# Mutating a nanobody against a pyridoxamine 5'-phosphate oxidase family protein

The site poses a mixed chemical problem: an aspartate-rich loop lies beside aromatic rings, exposed backbone and a few lysines. Covering such a surface strips water from charged and polar groups, which then need new partners. The target is a pyridoxamine 5'-phosphate oxidase family protein from a Chloroflexota bacterium, and the binder is a 122-residue nanobody. All structures and binding effects here are computed, not measured.

Target sequence: MSNRLATAKNIWVATVRPDGRPHLAPVWFVTANGHWYFVTDPKSVKARNLHSNSRMALSLEDGNDPLVVEGEASPVQPSVEVIRLFKEKYDWDITTDTQYSKVYEVRVSRHLMGKE

Starting nanobody: QVQLQESGGGLVQAGGSLRLSCAASGTISSADRMGWYRQAPGKEREFVATISSIGTTKYADSVKGRFTISRDNAKNTVYLQMNSLKPEDTAVYYCAVRARNPDGVDSEIDYWGQGTQVTVSS

The two are predicted to dock like this:
């Protein structure tokens, strides 16, 4: 298992607006059991985009050692393991945050570049 | 959008103790950190201590073992217990909130209190 997923601060998340225009924004993330998880403000552009189109892509930050995947993001209630991983990685209890309150699970459909 | 009010400063003899408090009003994310900085006359503001919402602490080397930071999340209040005070601890102490951004461009937005004077006489 690559340590870079445990230490990388952000992924960049690409989503599609209802009119087809792209959107790209960074978020904090963890990975568990083959899935990716991020938390966002429910009022954000990315949350609104994912409501109308769950298809998305994500990338790590370093283009010299890329990791790029496509998948679908669905809102979930985070498991105890996901909550623990956010505490460990970011010193952050996501369950008490009233602003960043929407948790997405990304189910990967295709690896475009790189390996985890 | 965050206002900070410090209290608990004053004059104390060397070897004594003081407890500073800082109440924050407004919305605090559980991703944010609260902390204390200080500024002595003629010196730059320096870090003293910080604490996260889950209780993770960091201290400046000069205060380790003597100062304890704590936090009451329900009251959005941070405390600094200062023991074994030395004249070198004389400074204006500032409460700070450092905002972190899980969901966007990393920006450091710091909110500061007005400061409270601590004077340690020998």
């Amino acid at each position: 298992m690559s340590n870079r997923l445990a230490t990388a601060k952000n992924i960049w998340v690409a989503t599609v607006r209802p009119d087809g225009r792209p959107h790209l924004a960074p978020v904090w993330f963890v990975t568990a059991n083959g899935h990716w998880y991020f938390v966002t403000d429910p009022k954000s552009v990315k949350a609104r985009n994912l409501h109308s189109n769950s298809r998305m892509a994500l990338s790590l930050e370093d283009g010299n050692d890329p990791l790029v995947v496509e998948g679908e993001a669905s809102p979930v209630q985070p498991s105890v393991e996901v909550i623990r991983l956010f505490k460990e990685k970011y010193d952050w209890d996501i369950t008490t945050d009233t602003q960043y309150s929407k948790v997405y699970e990304v189910r990967v459909s295709r690896h475009l570049m790189g390996k985890e | 959008q965050v206002q900070l009010q410090e209290s608990g400063g004053g004059l104390v003899q060397a070897g004594g103790s003081l407890r500073l408090s800082c109440a924050a009003s407004g919305t605090i994310s559980s991703a944010d950190r609260m902390g204390w900085y200080r500024q002595a006359p003629g010196k730059e503001r320096e870090f003293v201590a910080t604490i996260s919402s889950i209780g993770t602490t960091k201290y400046a080397d000069s205060v380790k073992g003597r100062f304890t930071i704590s936090r009451d999340n329900a009251k959005n209040t941070v405390y600094l217990q200062m023991n074994s005070l030395k004249p070198e601890d004389t400074a204006v102490y500032y409460c700070a909130v450092r905002a972190r951004n899980p969901d966007g461009v990393d920006s450091e937005i710091d909110y500061w209190g007005q400061g409270t004077q601590v004077t340690v006489s020998s």

Numbering is sequential along each chain, not an antibody scheme. In the starting model, the binder's CDR1 meets target W92 and D97, CDR2 surrounds target D91, and CDR3 reaches target W28, T40, K46 and Y100. Each step mutates the parent sequence, meaning the best design so far.

## Step 1: S30Y+A31S+S52D+D103W

S30Y+A31S+S52D+D103W yields a binder predicted to grip the target far less firmly than the parent sequence. Binder D103 originally hydrogen-bonds to target T40 and forms a salt bridge with target K46. Tryptophan removes that charge, while S52D puts an acid beside target D91. Either could hurt, but the mutant has no reliable pose to inspect.

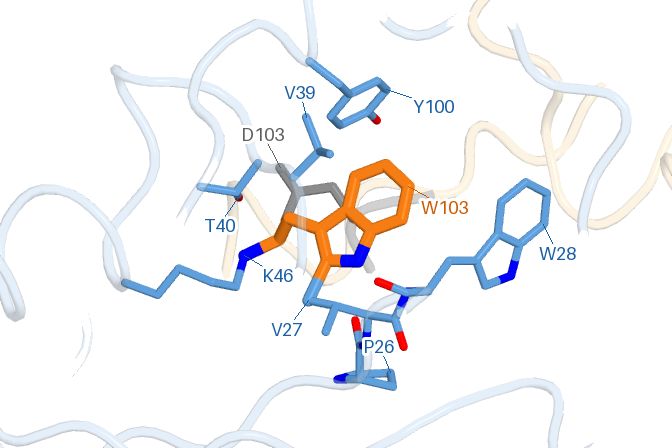
D103W near target T40, K46 and Y100, with the old side chain gray, the new one orange and target residues blue. In every panel, a dashed line is a polar contact in that particular model; the text follows the consensus of the predictions, so the two can differ.

## Step 2: S52R+D103P

Relative to the parent sequence, S52R+D103P greatly weakens the predicted association. Proline lacks both the carboxylate and the backbone NH of binder D103, and arginine replaces a small hydroxyl bonded to target D91. With the binding geometry uncertain, lost bonds and crowding are only inferences.

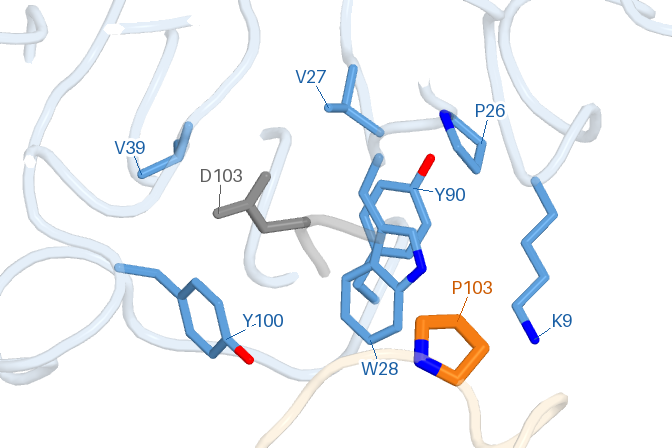
D103P laid onto the parent pose, near target P26, W28 and Y100.

## Step 3: I54V+V105G

In the model, I54V+V105G renders the binder stickier toward the target. In CDR2, I54 rests against target D91 and D93; the shorter valine also reaches K87 and W92, and binder S53 gains a hydrogen bond to the target D93 backbone. The loop may settle closer. Binder position 105 only grazes the target before and after, though glycine could matter through flexibility. Both mutations carry forward.

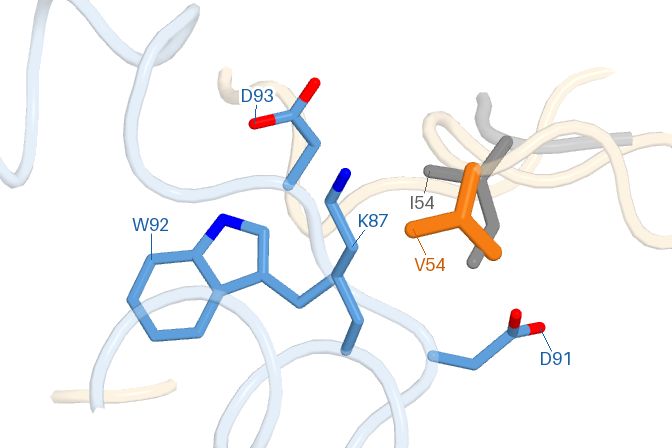
I54V among target K87, D91, W92 and D93.

## Step 4: S53P+G104E

With S53P+G104E, predicted binding comes out far weaker than for the parent sequence. Proline cannot donate the hydrogen bond that binder S53 gives the target D93 backbone, and glutamate adds bulk and charge near target P26. Both could distort their loops, though no dependable structure emerges.

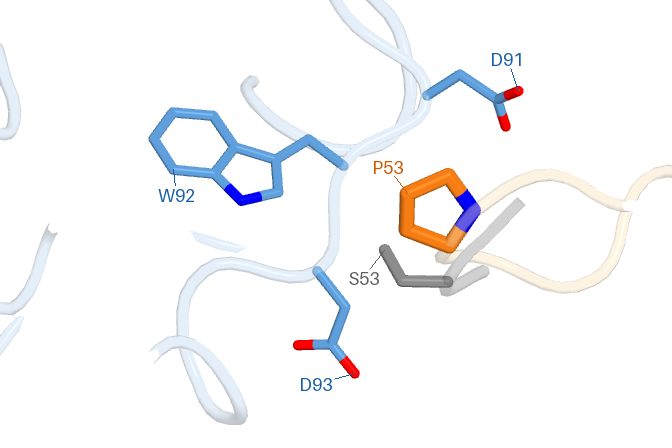
S53P laid onto the parent pose, beside target D91, W92 and D93.

## Step 5: V54T+T56V

The binding outlook for V54T+T56V is predicted to be negative. The pair effectively moves a hydroxyl along CDR2. Binder T54 gains a hydrogen bond to target D91 but gives up valine's broad packing, while binder V56 loses threonine's bond to that aspartate. The earlier arrangement appears to fit better.

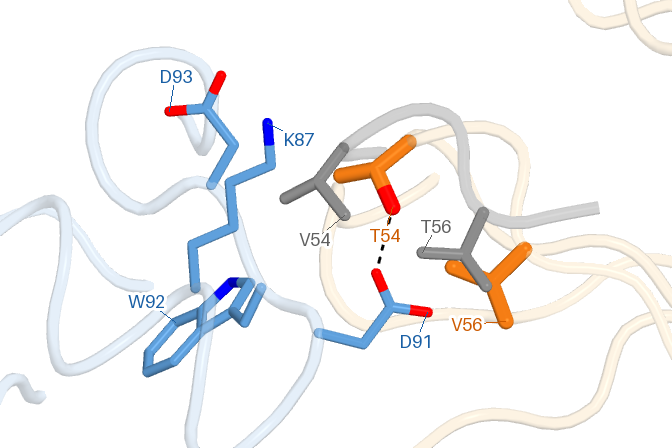
V54T+T56V beside target K87, D91, W92 and D93.

## Step 6: S30T+S53Y+R98I+S107P

S30T+S53Y+R98I+S107P yields a binder expected to hold the target more firmly than the parent sequence. Binder T30 keeps serine's hydrogen bonds to target W92, T96 and D97, and binder Y53 trades a bond to the target D93 backbone for packing against T96. Binder A31, D103 and G104 gain backbone hydrogen bonds. In CDR3, I98 and P107 make no lasting target contact but may shape the loop. All four carry forward, sharing the credit.

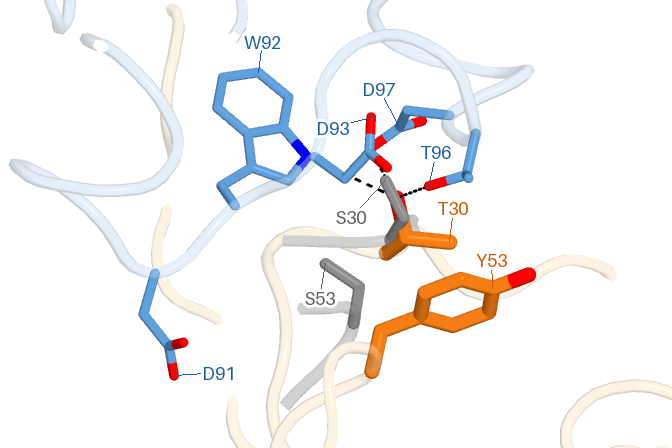
S30T+S53Y near target W92, D93, T96 and D97.

## Step 7: A31V+R100Q

Against the parent sequence, A31V+R100Q sharply weakens the modelled association. Binder A31 sits against target W28 and W92, where valine may not fit. Binder R100 lies along target W28 and bonds to the Y90 backbone, a reach glutamine may lack. The mutant cannot be placed with confidence.

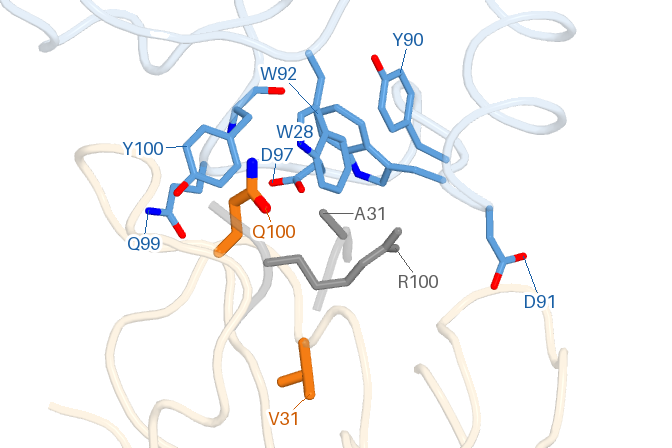
A31V+R100Q laid onto the parent pose, near target W28, Y90 and W92.

## Step 8: S52R+Y53R+V54D+T56S

S52R+Y53R+V54D+T56S makes the binder much less sticky in the prediction. In the parent sequence, S52 and T56 hydrogen-bond to target D91 while binder V54 leans on it. Arginines might seem suited to an acidic loop, but their bulk, or repulsion from the new aspartate, could disrupt this compact arrangement. The new contacts remain unresolved.

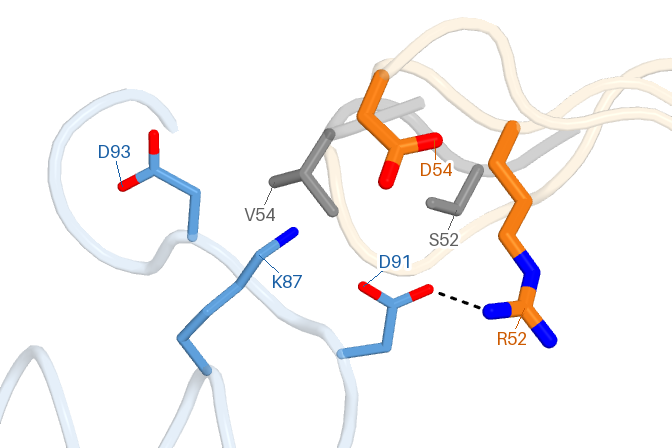
S52R+V54D near target K87, D91 and D93.

## Step 9: T30N+A31S+R33L+Y53L

For T30N+A31S+R33L+Y53L, the computed binding outlook is strongly negative. Binder N30 still bonds to target T96 but no longer to W92 or D97. Binder S31 loses contact with target W28, binder L33 drops the salt bridge to target D91, and binder L53 merely brushes target T96. The losses are too widespread to assign to one mutation.

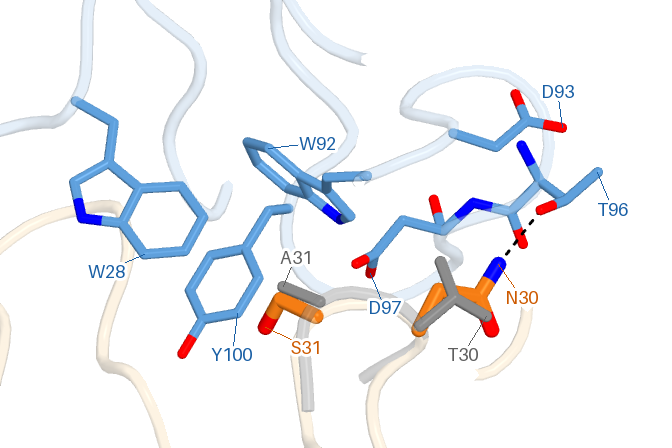
T30N+A31S near target W28, W92, T96 and D97.

## Step 10: T30A+P102G+D103N+G105F

With T30A+P102G+D103N+G105F, predicted binding falls far below that of the parent sequence. Binder P102 normally nests among target W28, W92 and Y100, and glycine offers neither its ring nor its rigidity. The binder also loses the T30 hydroxyl and D103 charge while adding bulk at 105. No trustworthy pose separates these effects.

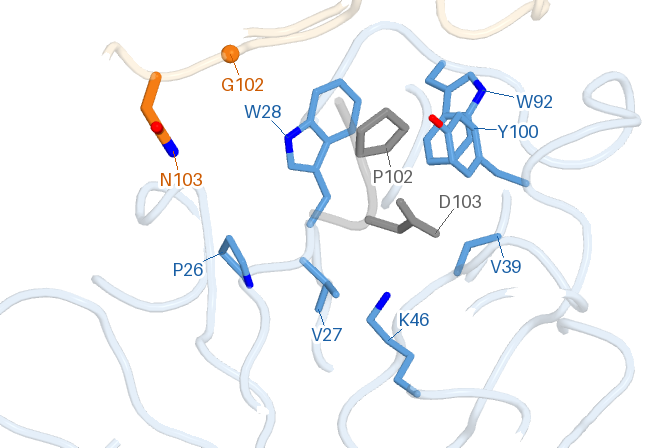
P102G+D103N laid onto the parent pose, near target W28, K46, W92 and Y100.

## Step 11: R33I+A99P+E108T+I109V

R33I+A99P+E108T+I109V yields a binder with a firmer predicted grip than the parent sequence. None of the new residues steadily touches the target. Binder R33's salt bridge to target D91 disappears, as do binder E108's hydrogen bonds to target Q99 and Y100. Meanwhile binder Y53 now packs against target D93 and bonds to T96. These contacts do not readily explain the gain; proline may help preorganize CDR3. All four mutations carry forward.

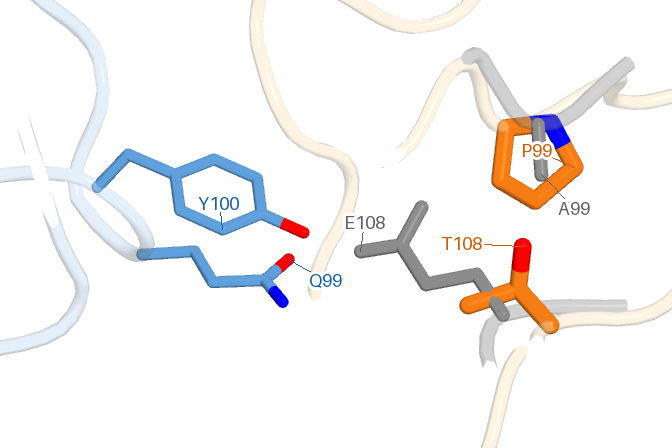
A99P+E108T with target Q99 and Y100.

## Step 12: S29D+T30N+R100N+D103E

Relative to the parent sequence, S29D+T30N+R100N+D103E severely weakens the computed association. Binder S29 and T30 both hydrogen-bond to target D97, which an aspartate at 29 could repel. In CDR3, shortening R100 and lengthening D103 may misalign their polar groups, although the pose is too uncertain to tell.

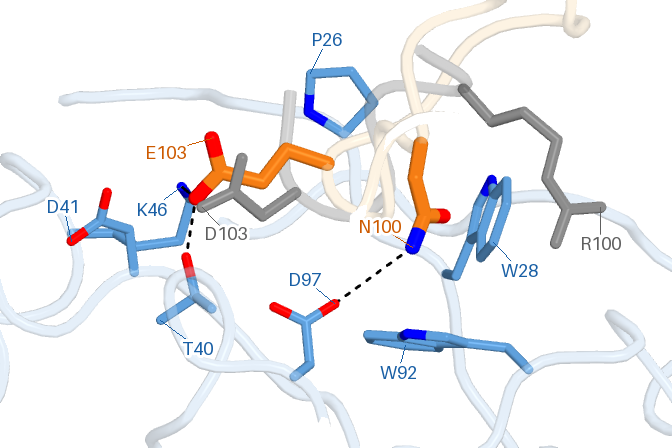
R100N+D103E near target W28, T40, D41 and K46.

## Step 13: T30S+D103G

T30S+D103G leaves the modelled binder less sticky. Binder G103 makes backbone hydrogen bonds to target T40 and K46 but loses aspartate's salt bridge and packing. Binder S30 still bonds to target W92 and D97, while binder Y53 loses its contact with target D93 and its bond to T96. Either mutation could contribute.

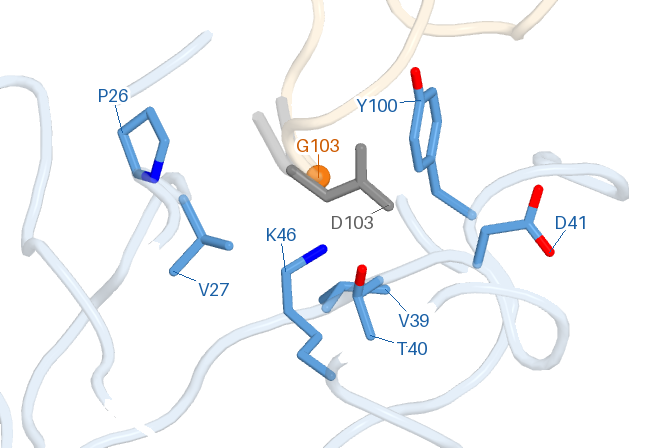
D103G near target T40, D41, K46 and Y100.

## Step 14: R100F+D103W

With R100F+D103W, predicted binding comes out far weaker than for the parent sequence. Phenylalanine cannot reproduce binder R100's hydrogen bonds to the target Y90 and D91 backbone, and tryptophan cannot form a salt bridge with target K46. Aromatic bulk seems a poor substitute, and no convincing pose results.

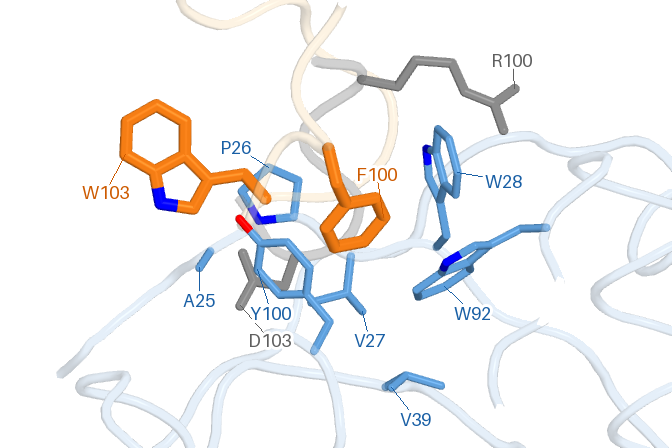
R100F+D103W near target P26, W28, W92 and Y100.

## Step 15: T30V+R100K+N101Q+G104S

The predicted outlook for T30V+R100K+N101Q+G104S is strongly negative. Valine keeps the shape of binder T30 but lacks the hydroxyl that bonds to target W92 and D97. Lysine keeps binder R100's charge but not its flat guanidinium, and serine may disturb binder G104's backbone pairing with target P26. Without a settled pose, these remain possibilities.

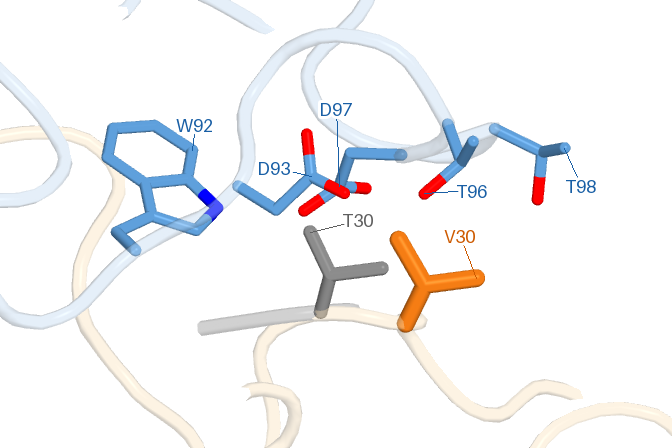
T30V laid onto the parent pose, near target W92, T96 and D97.

## Step 16: T30S+D103E

T30S+D103E yields a binder predicted to grip less firmly than the parent sequence. Binder E103 retains the salt bridge to target K46 and the hydrogen bond to T40, but loses its backbone bond to K46. Binder Y53 loses the same contacts as in step 13, so the shared T30S may matter alongside the longer acid.

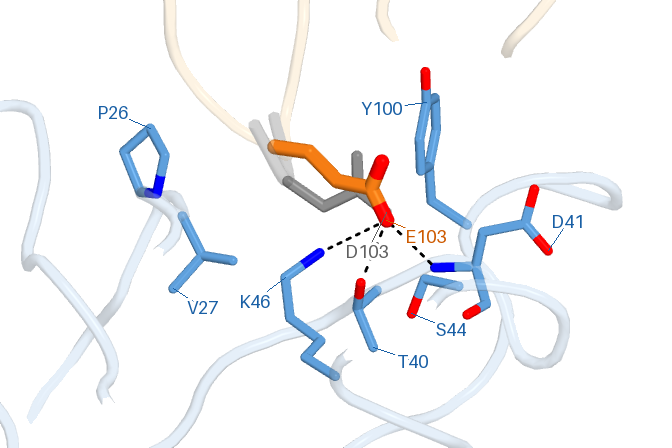
D103E near target T40, D41, S44 and K46.

## Step 17: T30S+Y53S

Compared with the parent sequence, T30S+Y53S weakens the predicted association. Binder S30 keeps threonine's hydrogen bonds but stops packing against target T96, and binder S53 only skims the loop that tyrosine engages. Since this reverses half of step 6, the larger side chains appear useful as a pair.

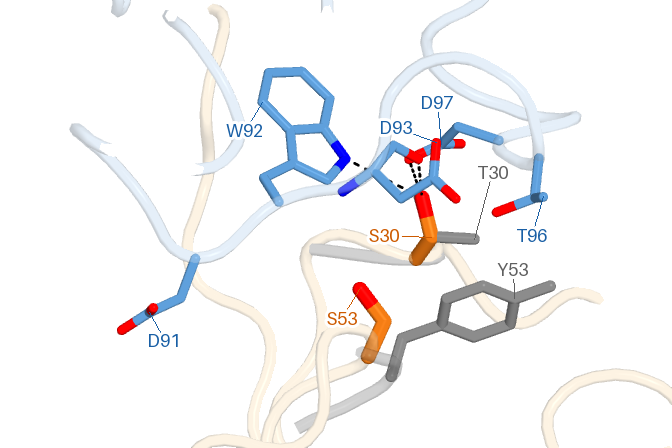
T30S+Y53S near target D93, T96 and D97.

## Step 18: A31M+S52R+Y53E+T56A

A31M+S52R+Y53E+T56A renders the binder far less sticky in the model. Both CDR2 hydroxyls bonded to target D91 are removed, glutamate brings negative charge toward target D93, and methionine may overfill the space beside target W28 and W92. No reliable pose tests these explanations.

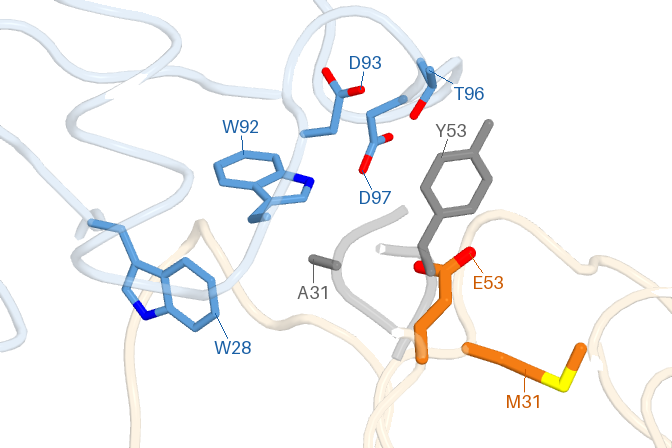
A31M+Y53E near target W28, W92, D93 and T96.

## Step 19: T30K+S52Q

With T30K+S52Q, computed binding comes out far weaker than for the parent sequence. Binder T30 and S52 bond through short side chains to target D97 and D91, respectively. Longer donors may overshoot those partners despite lysine's complementary charge, though their placement is unknown.

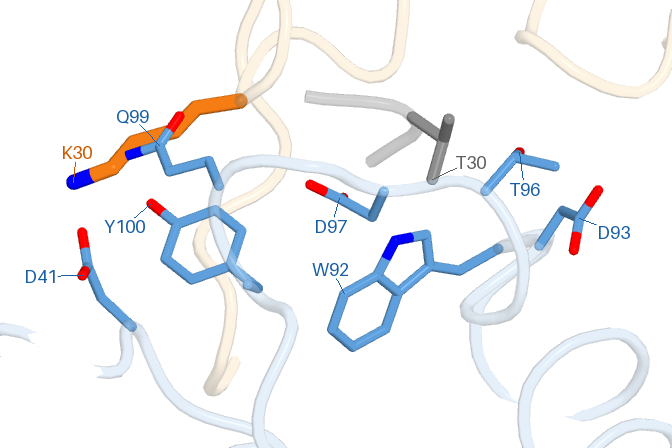
T30K laid onto the parent pose, near target W92, D93 and D97.

## What this target wants from a binder

The best design is that of step 11, predicted to bind far better than the start, with a confidently modelled interface. It carries S30T+R33I+S53Y+I54V+R98I+A99P+V105G+S107P+E108T+I109V.

Final sequence: QVQLQESGGGLVQAGGSLRLSCAASGTISTADIMGWYRQAPGKEREFVATISYVGTTKYADSVKGRFTISRDNAKNTVYLQMNSLKPEDTAVYYCAVIPRNPDGGDPTVDYWGQGTQVTVSS

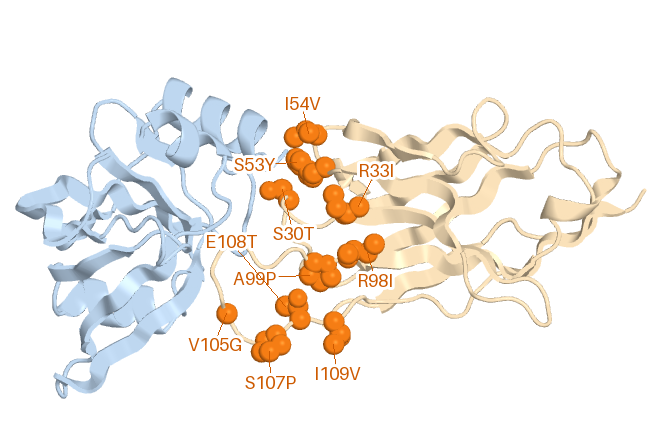
The final complex, with the target pale blue, the binder pale orange and side chains that differ from the start as orange spheres.

Because the mutations come in groups, preferences at single positions are inferences. Along the target's acidic loop, the predictions favor short hydroxyl side chains: binder S29 and T30 facing target D97, and binder S52 and T56 facing target D91. Around these they favor close packing, with a small A31 against the target tryptophans and Y53 and V54 against the loop.

In CDR3, the predictions favor R100 reaching past target W28 to the backbone, P102 among the target's aromatic rings, a short acid at 103 paired with target T40 and K46, and glycine at 104 beside target P26. Prolines at binder 99 and 107 accompany gains without steady target contact.

They disfavor combinations that put long or charged side chains at binder 30 and 52, add acids beside the target's aspartates, enlarge A31, or replace R100 or D103. At this site, the models appear to reward size and hydrogen-bond geometry more than added opposite charge.